The target is the phosphocarrier protein HPr: MLSKEIMIKNKTGLHARPAAQFVKEAAKFKSAISIEFKEKKVNAKSIIHVLSAGIAAGSIIHLSAEGEDEQQAIERLSEVIEKFEE

The starting design is a 65-residue minibinder: NRIRRRLLRQIRTVDRRMNRATGIIVSTVKAGSSRRARRILRRKAKEFFRLSNIDDELRRRYRAA

In silico complex, binder last:
């Protein structure tokens, strides 16, 4: 298992289009992927759970991946978050 | 440029629809986990992703125009 702390810097946070981009990318990996926010664990492959988590600009999350491609998942998903334009 | 303006209007329309779908998803989750609620969530999640794909394509065209 790998885990990384990430600050959400984009104006929208993990809502609307950014959430869709993130979830679609997460779904490409075989690893179990979760976001920990406010002591709750959210399935990063579920658009329902991600949208409902209330992850706004300025939020601190812990992105975790566990599986054969966990390193690639953490690296790629961190990049997706960094490159949000909205 | 008329093409860019038309595409921007379409992007704004899709964005509004995505925001509405998000609101329905969040409010439906808060209302509980009934069988009816789960059906609504599944339908809205599918709609949300469809709109997201349309939005991605419109934005690509807008940048290229």
């Amino acid at each position: 298992m790998l885990s990384k702390e990430i600050m959400i810097k984009n104006k929208t946070g993990l809502h609307a289009r950014p959430a869709a981009q993130f979830v679609k990318e997460a779904a490409k990996f075989k690893s179990a992927i979760s976001i920990e926010f406010k002591e709750k664990k959210v399935n990063a492959k579920s658009i329902i759970h991600v949208l409902s988590a209330g992850i706004a600009a300025g939020s601190i999350i812990h992105l975790s991946a566990e599986g054969e491609d966990e390193q690639q998942a953490i690296e790629r998903l961190s990049e997706v978050i960094e490159k949000f334009e909205e | 440029n008329r093409i860019r303006r038309r595409l921007l209007r379409q992007i704004r329309t899709v964005d509004r629809r995505m925001n509405r779908a998000t609101g329905i998803i969040v409010s439906t989750v808060k209302a509980g986990s009934s069988r009816r609620a789960r059906r609504i969530l599944r339908r809205k999640a599918k709609e949300f992703f469809r709109l997201s794909n349309i939005d991605d394509e419109l934005r690509r065209r807008y940048r290229a125009a």

Two binder helices cover a nonpolar patch formed by HPr Ala16, Ala20, Val23, Ile47, Ile48 and Leu51. Beside it, the positive charges of HPr Arg17 and Lys24 meet aspartates on the binder's second helix. Nothing here is measured: structures and binding outcomes alike are computational predictions. All mutations are in the binder, and each variant is built on and compared with the reference, the best design so far.

The first variant combines p.Leu8Arg, p.Arg17Leu, p.Arg36Glu and p.Asn53Asp. Only Asn53 has a steady partner, hydrogen bonding to HPr Lys24. What the mutations do, basically, is leave predicted binding as it was. Asp53 forms a salt bridge with that lysine, and binder Arg59 gains one with HPr Glu86, without evident benefit. The starting design remains the reference.

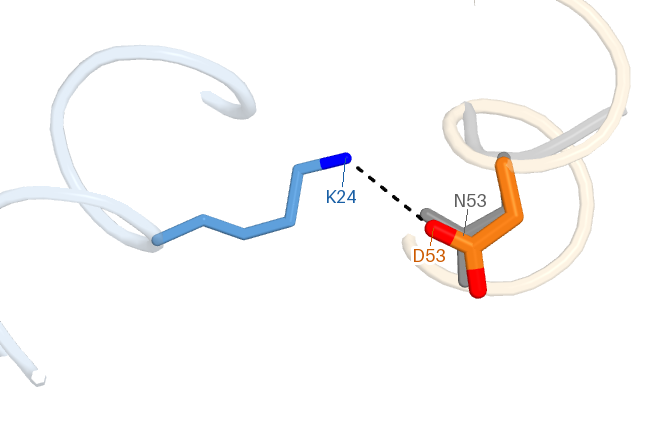
The p.Asn53Asp mutation beside HPr Lys24, with the old side chain gray, the new one orange and the target blue. The close-ups each come from a single predicted structure, whose polar contacts are dashed; the description keeps to bonds found in a majority of the models.

Next come p.Ala45Met, p.Phe49Ile, p.Asp55Gln and p.Arg59Leu. Ala45 rests on HPr Ile48, Phe49 covers HPr Ala20, Val23, Lys24 and Ile47, and Asp55 and Arg59 meet HPr Arg17. This variant may well bind far less tightly than the reference, the prediction suggests. No reliable bound arrangement emerges; crowding at position 45 and removal of the Asp55 salt bridge are possible causes.

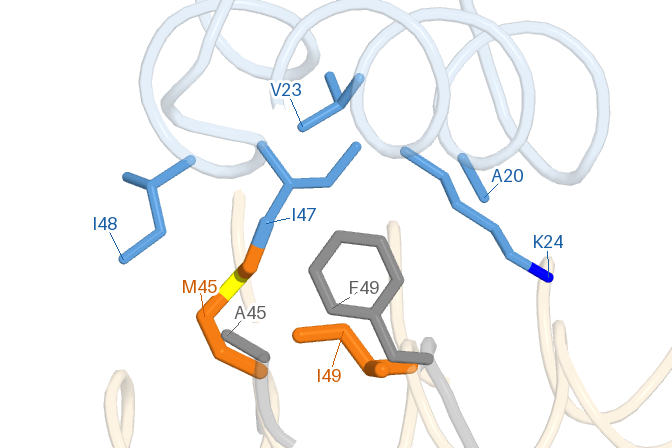
The p.Phe49Ile and p.Ala45Met mutations with HPr Ala20, Val23, Lys24, Ile47 and Ile48.

The single mutation p.Phe48Asp replaces a second-helix ring that lies against HPr Ala16, Ala20, Ile47 and Leu51. It yields a binder predicted to grip far less firmly, with no well-defined position on the target. The likely reason is twofold: broad nonpolar contact disappears, and a carboxylate is costly to bury in its place.

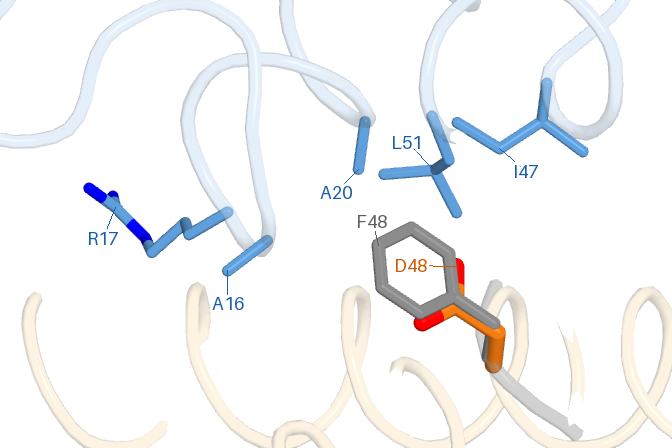
The p.Phe48Asp variant laid onto the reference pose, with HPr Ala16, Arg17, Ala20, Ile47 and Leu51.

With p.Ser52Ala, the binder gives up a hydroxyl that hydrogen bonds to HPr Lys24. Should it carry this mutation, its affinity is expected to rise. Ala52 grazes HPr Ala20, and binder Arg59 pairs with HPr Glu86, although Asp55 also nears that acid. Perhaps the hydrogen bond does not repay the cost of stripping water from serine at the edge of a nonpolar patch. This variant becomes the reference.

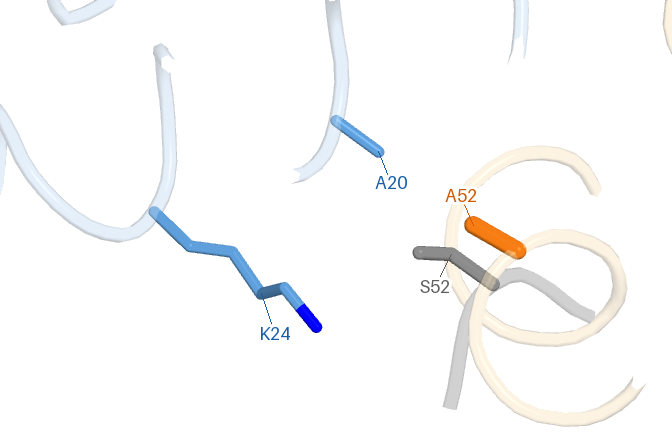
The p.Ser52Ala mutation with HPr Ala20 and Lys24.

The mutation p.Leu41Glu changes a second-helix leucine that leans on HPr Ile48. The modelled interaction loses much of its strength against the reference. Glu41 still lies on the isoleucine, and binder Met18 gains contact with HPr Arg17. The penalty probably comes from holding a charge against hydrocarbon, where it is poorly hydrated.

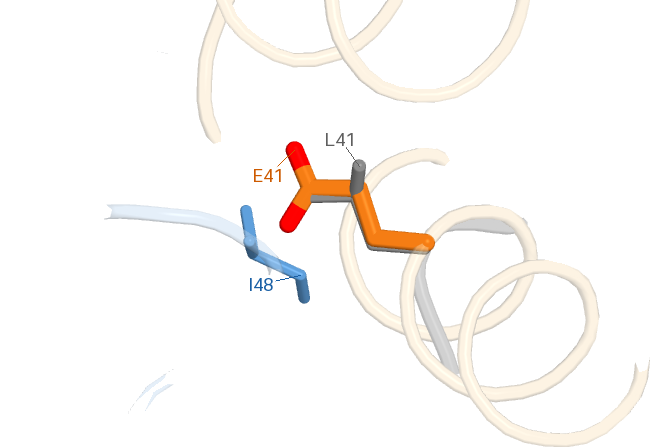
The p.Leu41Glu mutation with HPr Ile48.

In p.Asp56Glu, an acid that lies against HPr Arg17 and forms a salt bridge with it grows by one methylene. What this does is reduce predicted binding. Glu56 pairs with HPr Lys24 instead, which suggests that the shorter aspartate places its charge better for the arginine.

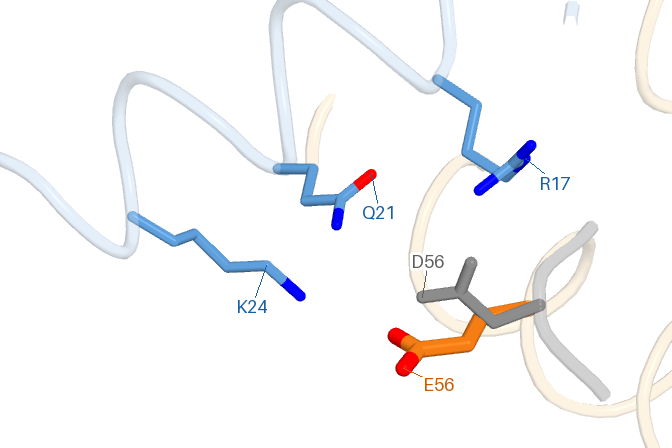
The p.Asp56Glu mutation with HPr Arg17, Gln21 and Lys24.

Another variant joins p.Met18Asp, p.Ile25Phe, p.Val26Asn and p.Asp55Lys. Met18 touches HPr Ala16, Ile25 touches HPr Ile48, Val26 skims HPr Leu51 and Ser52, and Asp55 pairs with HPr Arg17. Taken as a whole, it is predicted to bind far less tightly, and it cannot be placed on the target with confidence. Charge reversal beside the arginine and added polarity or bulk on the first helix could all contribute.

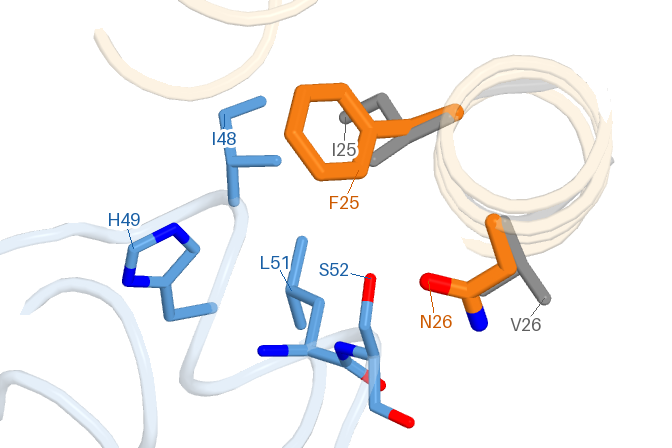
The p.Ile25Phe and p.Val26Asn mutations laid onto the reference pose, with HPr Ile48, His49, Leu51 and Ser52.

The mutation p.Phe49Met exchanges the ring covering HPr Ala20, Val23, Lys24 and Ile47 for a flexible thioether chain. It yields a binder computed to grip more firmly than the reference. Met49 keeps these partners except HPr Val23. The contacts alone do not explain the gain, though methionine may fit the surface with less strain. The new reference carries both Ala52 and Met49.

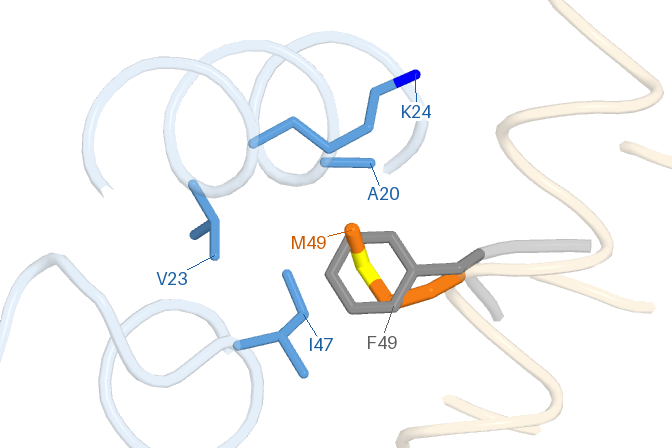
The p.Phe49Met mutation with HPr Ala20, Val23, Lys24 and Ile47.

On the first helix, p.Gly23Asn adds a side chain where glycine has no lasting target contact. Should the binder carry it, predicted affinity holds about steady. Asn23 finds no partner either, and the reference stands.

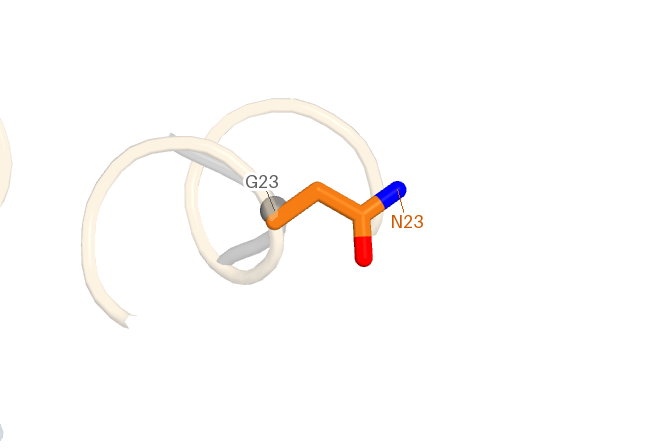
The p.Gly23Asn mutation, with no target residue near enough to draw.

The next set is p.Met18Arg, p.Val26Ile, p.Asp56Glu and p.Arg59Phe. Met18 meets HPr Ala16, and Val26 skims HPr Leu51 and Ser52. Asp56 now bridges HPr Arg17 and Lys24, while Arg59 lies along that arginine and pairs with HPr Glu86. The computed interaction loses strength against the reference. Glu56 keeps only the lysine, Phe59 cannot form a salt bridge, Arg18 brings positive charge near HPr Arg17, and Ile26 remains marginal. Poorer charge pairing is a plausible cause.

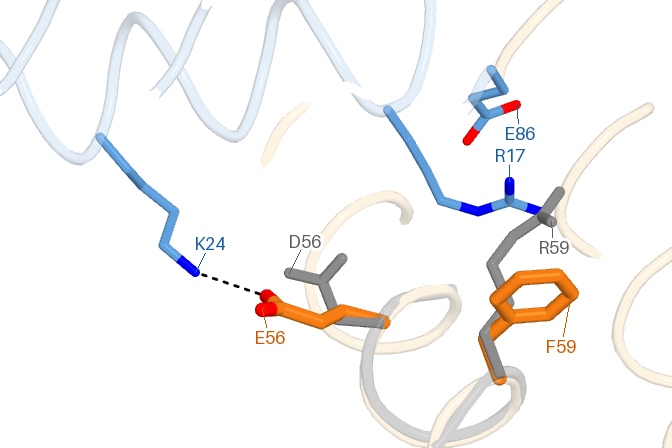
The p.Asp56Glu and p.Arg59Phe mutations with HPr Arg17, Lys24 and Glu86.

The combination of p.Ile25Leu, p.Leu41Lys, p.Met49Glu and p.Asp56Ile alters two contacts with HPr Ile48, the methionine over HPr Ala20, Lys24 and Ile47, and the acid bridging HPr Arg17 and Lys24. Its effect is to reduce predicted binding sharply, leaving no dependable model of the complex. Putting charges on the nonpolar patch while removing one from the charged rim probably mismatches both regions.

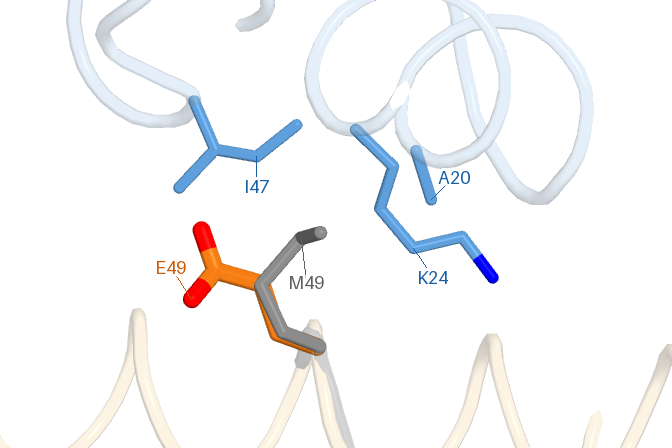
The p.Met49Glu mutation laid onto the reference pose, with HPr Ala20, Lys24 and Ile47.

Bulk is redistributed by p.Met18Gly, p.Leu41Val, p.Ala45Ile and p.Ala52Met. Beforehand, Met18 touches HPr Ala16, Leu41 and Ala45 touch HPr Ile48, and Ala52 grazes HPr Ala20. As modelled, this variant may well bind less tightly than the reference. Ile45 adds HPr Ile47, and Met52 rests on HPr Arg17 and Ala20, but Gly18 has no steady partner, Ile25 moves from HPr Ile48 to Leu51, and Phe48 loses that leucine. The larger side chains may displace the existing packing.

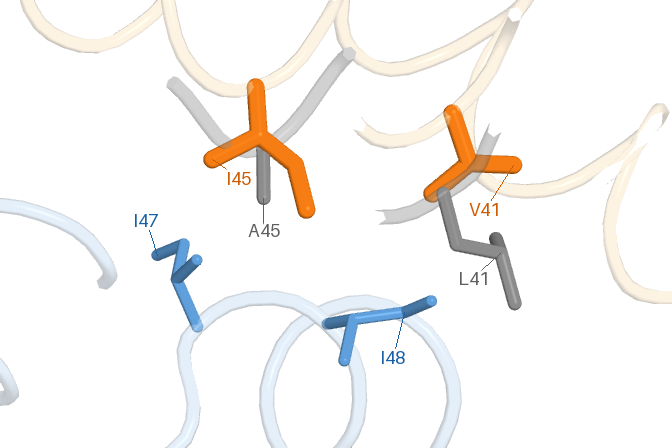
The p.Ala45Ile and p.Leu41Val mutations with HPr Ile47 and Ile48.

The mutation p.Arg59Lys changes the basic residue lying against HPr Arg17 and paired with HPr Glu86. It yields a binder expected to grip about as firmly as the reference. Lys59 reproduces these contacts, so the guanidinium group appears dispensable here. The reference keeps its arginine.

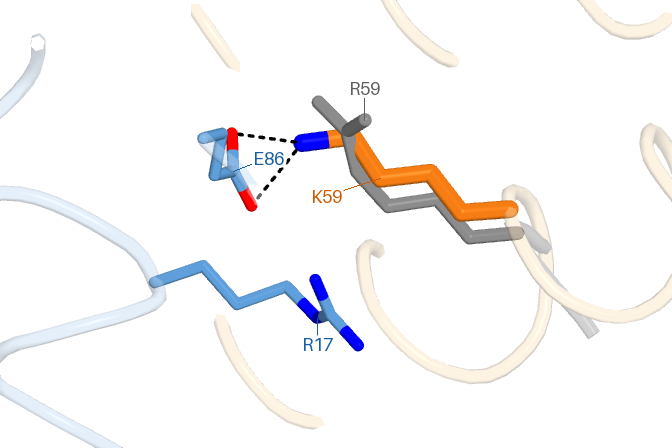
The p.Arg59Lys mutation with HPr Arg17 and Glu86.

A further variant carries p.Thr22Val, p.Val29Ser, p.Phe48Leu and p.Arg59Glu. Thr22 touches HPr Leu51, Val29 brushes HPr Ile48 and Ser52, Phe48 spans the nonpolar patch, and Arg59 pairs with HPr Glu86. Should the binder carry all four, its affinity is predicted to fall steeply. Val22 adds HPr Ala16 and Ser29 hydrogen bonds to HPr Ser52, but Leu48 reaches only HPr Ile47 and Glu59 makes no salt bridge. These losses probably outweigh the additions.

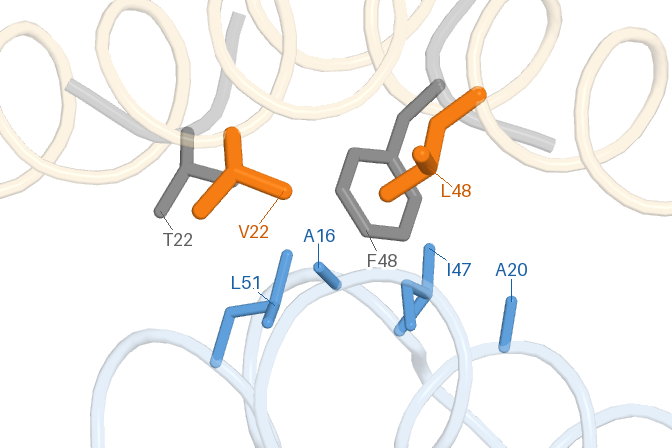
The p.Phe48Leu and p.Thr22Val mutations with HPr Ala16, Ala20, Ile47 and Leu51.

With p.Met18Leu, a branched side chain replaces the first-helix methionine resting on HPr Ala16. The predicted interaction loses strength against the reference. Leu18 leaves the alanine and only brushes HPr Arg17, suggesting that reach matters here as well as nonpolar character.

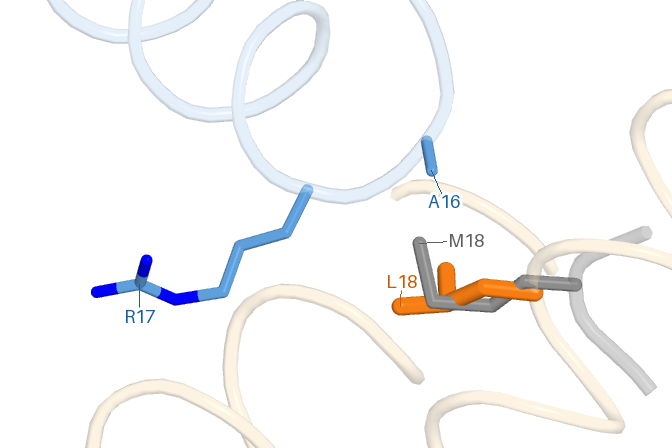
The p.Met18Leu mutation with HPr Ala16 and Arg17.

On the second helix, p.Leu41Phe, p.Phe48Tyr, p.Met49Glu and p.Arg63Glu come together. Leu41 meets HPr Ile48, Phe48 and Met49 share HPr Ala20 and Ile47, and Arg63 has no steady partner. What the set does is greatly reduce computed binding. No convincing complex results. Burial of a tyrosine hydroxyl or a glutamate could be responsible, as could the larger residue at 41.

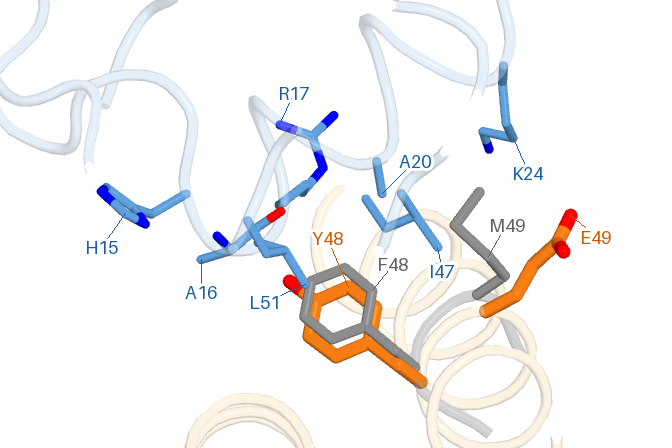
The p.Phe48Tyr and p.Met49Glu mutations laid onto the reference pose, with HPr residues including Ala16, Ala20, Lys24, Ile47 and Leu51.

In the variant with p.Leu8Arg, p.Phe48Met, p.Met49Leu and p.Asn53Asp, the same pair over HPr Ala20 and Ile47 changes, along with the noncontacting Leu8 and the asparagine bonded to HPr Lys24. By prediction, it may well bind as tightly as the reference, which is retained. Met48 holds HPr Ala16 and Ile47, Leu49 makes only light contacts, and Leu41 leaves HPr Ile48. An Asp53 salt bridge to the lysine and a Thr22 hydrogen bond to the backbone of HPr Ala16 may offset the thinner packing.

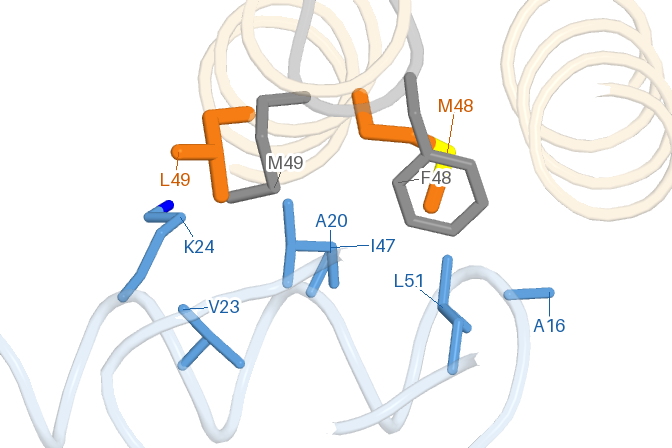
The p.Phe48Met and p.Met49Leu mutations with HPr Ala16, Ala20, Val23, Lys24, Ile47 and Leu51.

Next are p.Thr22Ala, p.Gly23Asn, p.Val29Tyr and p.Asn53Asp. Thr22 rests on HPr Leu51, Gly23 has no partner, Val29 brushes HPr Ile48 and Ser52, and Asn53 hydrogen bonds to HPr Lys24. The mutations yield a binder predicted to grip more firmly, and all four enter the reference. Tyr29 lies across HPr Ile48, His49 and Ser52, Ile25 and Val26 join Ala22 on HPr Leu51, and Asp53 forms a salt bridge with the lysine. Met18 shifts from HPr Ala16 to Arg17. The ring's wider coverage and closer seating of the first helix are plausible reasons, though neither is tested separately.

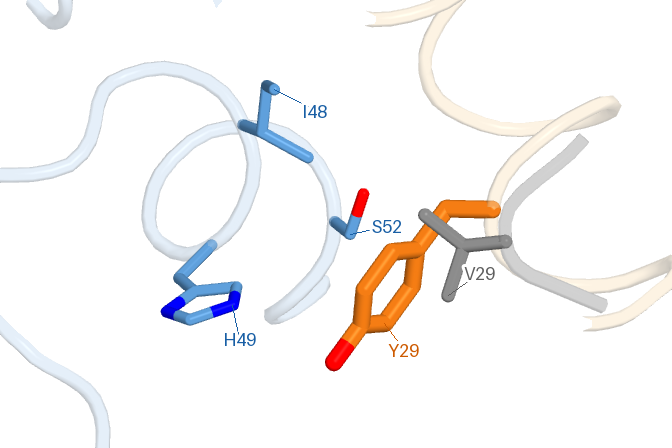
The p.Val29Tyr mutation with HPr Ile48, His49 and Ser52.

The mutations p.Ala22Leu, p.Val26Ala, p.Leu41Val and p.Arg59Glu alter two residues on HPr Leu51, one on HPr Ile48 and one alongside HPr Arg17. Should the binder carry them, its expected affinity falls sharply. Leu22 adds HPr Ala16 and Val41 keeps its partner, but Ala26 and Glu59 have no steady contacts, Ile25 loses its packing, and Tyr29 leaves HPr His49. Bulk at 22 with less support at 26 may tilt the first helix away.

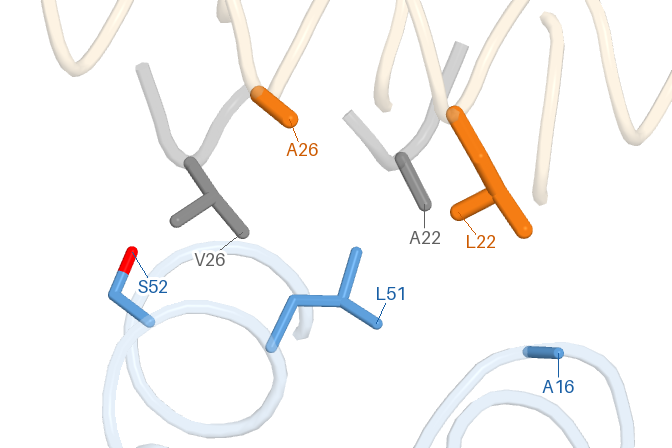
The p.Ala22Leu and p.Val26Ala mutations with HPr Ala16, Leu51 and Ser52.

The best design therefore carries p.Thr22Ala, p.Gly23Asn, p.Val29Tyr, p.Phe49Met, p.Ser52Ala and p.Asn53Asp. It is predicted to bind far better than the starting design, through a confidently modelled interface.

Its sequence is: NRIRRRLLRQIRTVDRRMNRAANIIVSTYKAGSSRRARRILRRKAKEFMRLADIDDELRRRYRAA

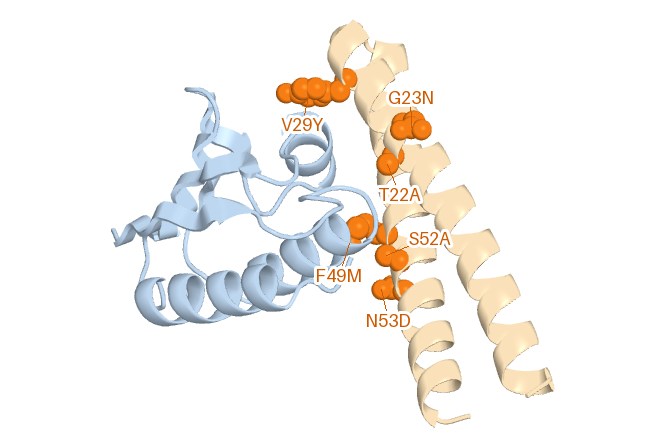
The final complex, with HPr pale blue, the binder pale orange and side chains that differ from the start as orange spheres.

For this target, the predictions favor a nonpolar core bordered by acids. Binder Phe48 and Met49 cover HPr Ala16, Ala20, Ile47 and Leu51, with methionine preferred to phenylalanine at 49. Binder Ile25, Leu41 and Ala45 surround HPr Ile48, and the best combination extends this surface with Ala22, Val26 and an aromatic Tyr29. Alanine is preferred to serine at 52, and methionine to leucine at 18. At the rim, aspartates at 53, 55 and 56 answer HPr Arg17 and Lys24, while binder position 59 accepts arginine or lysine.

The clearest things to avoid are acids at binder positions 41 and 48 and a longer acid at 56. Combined mutations also argue, less directly, against charge at 49, extra bulk at 22 or 45, and removal of the acids facing HPr Arg17.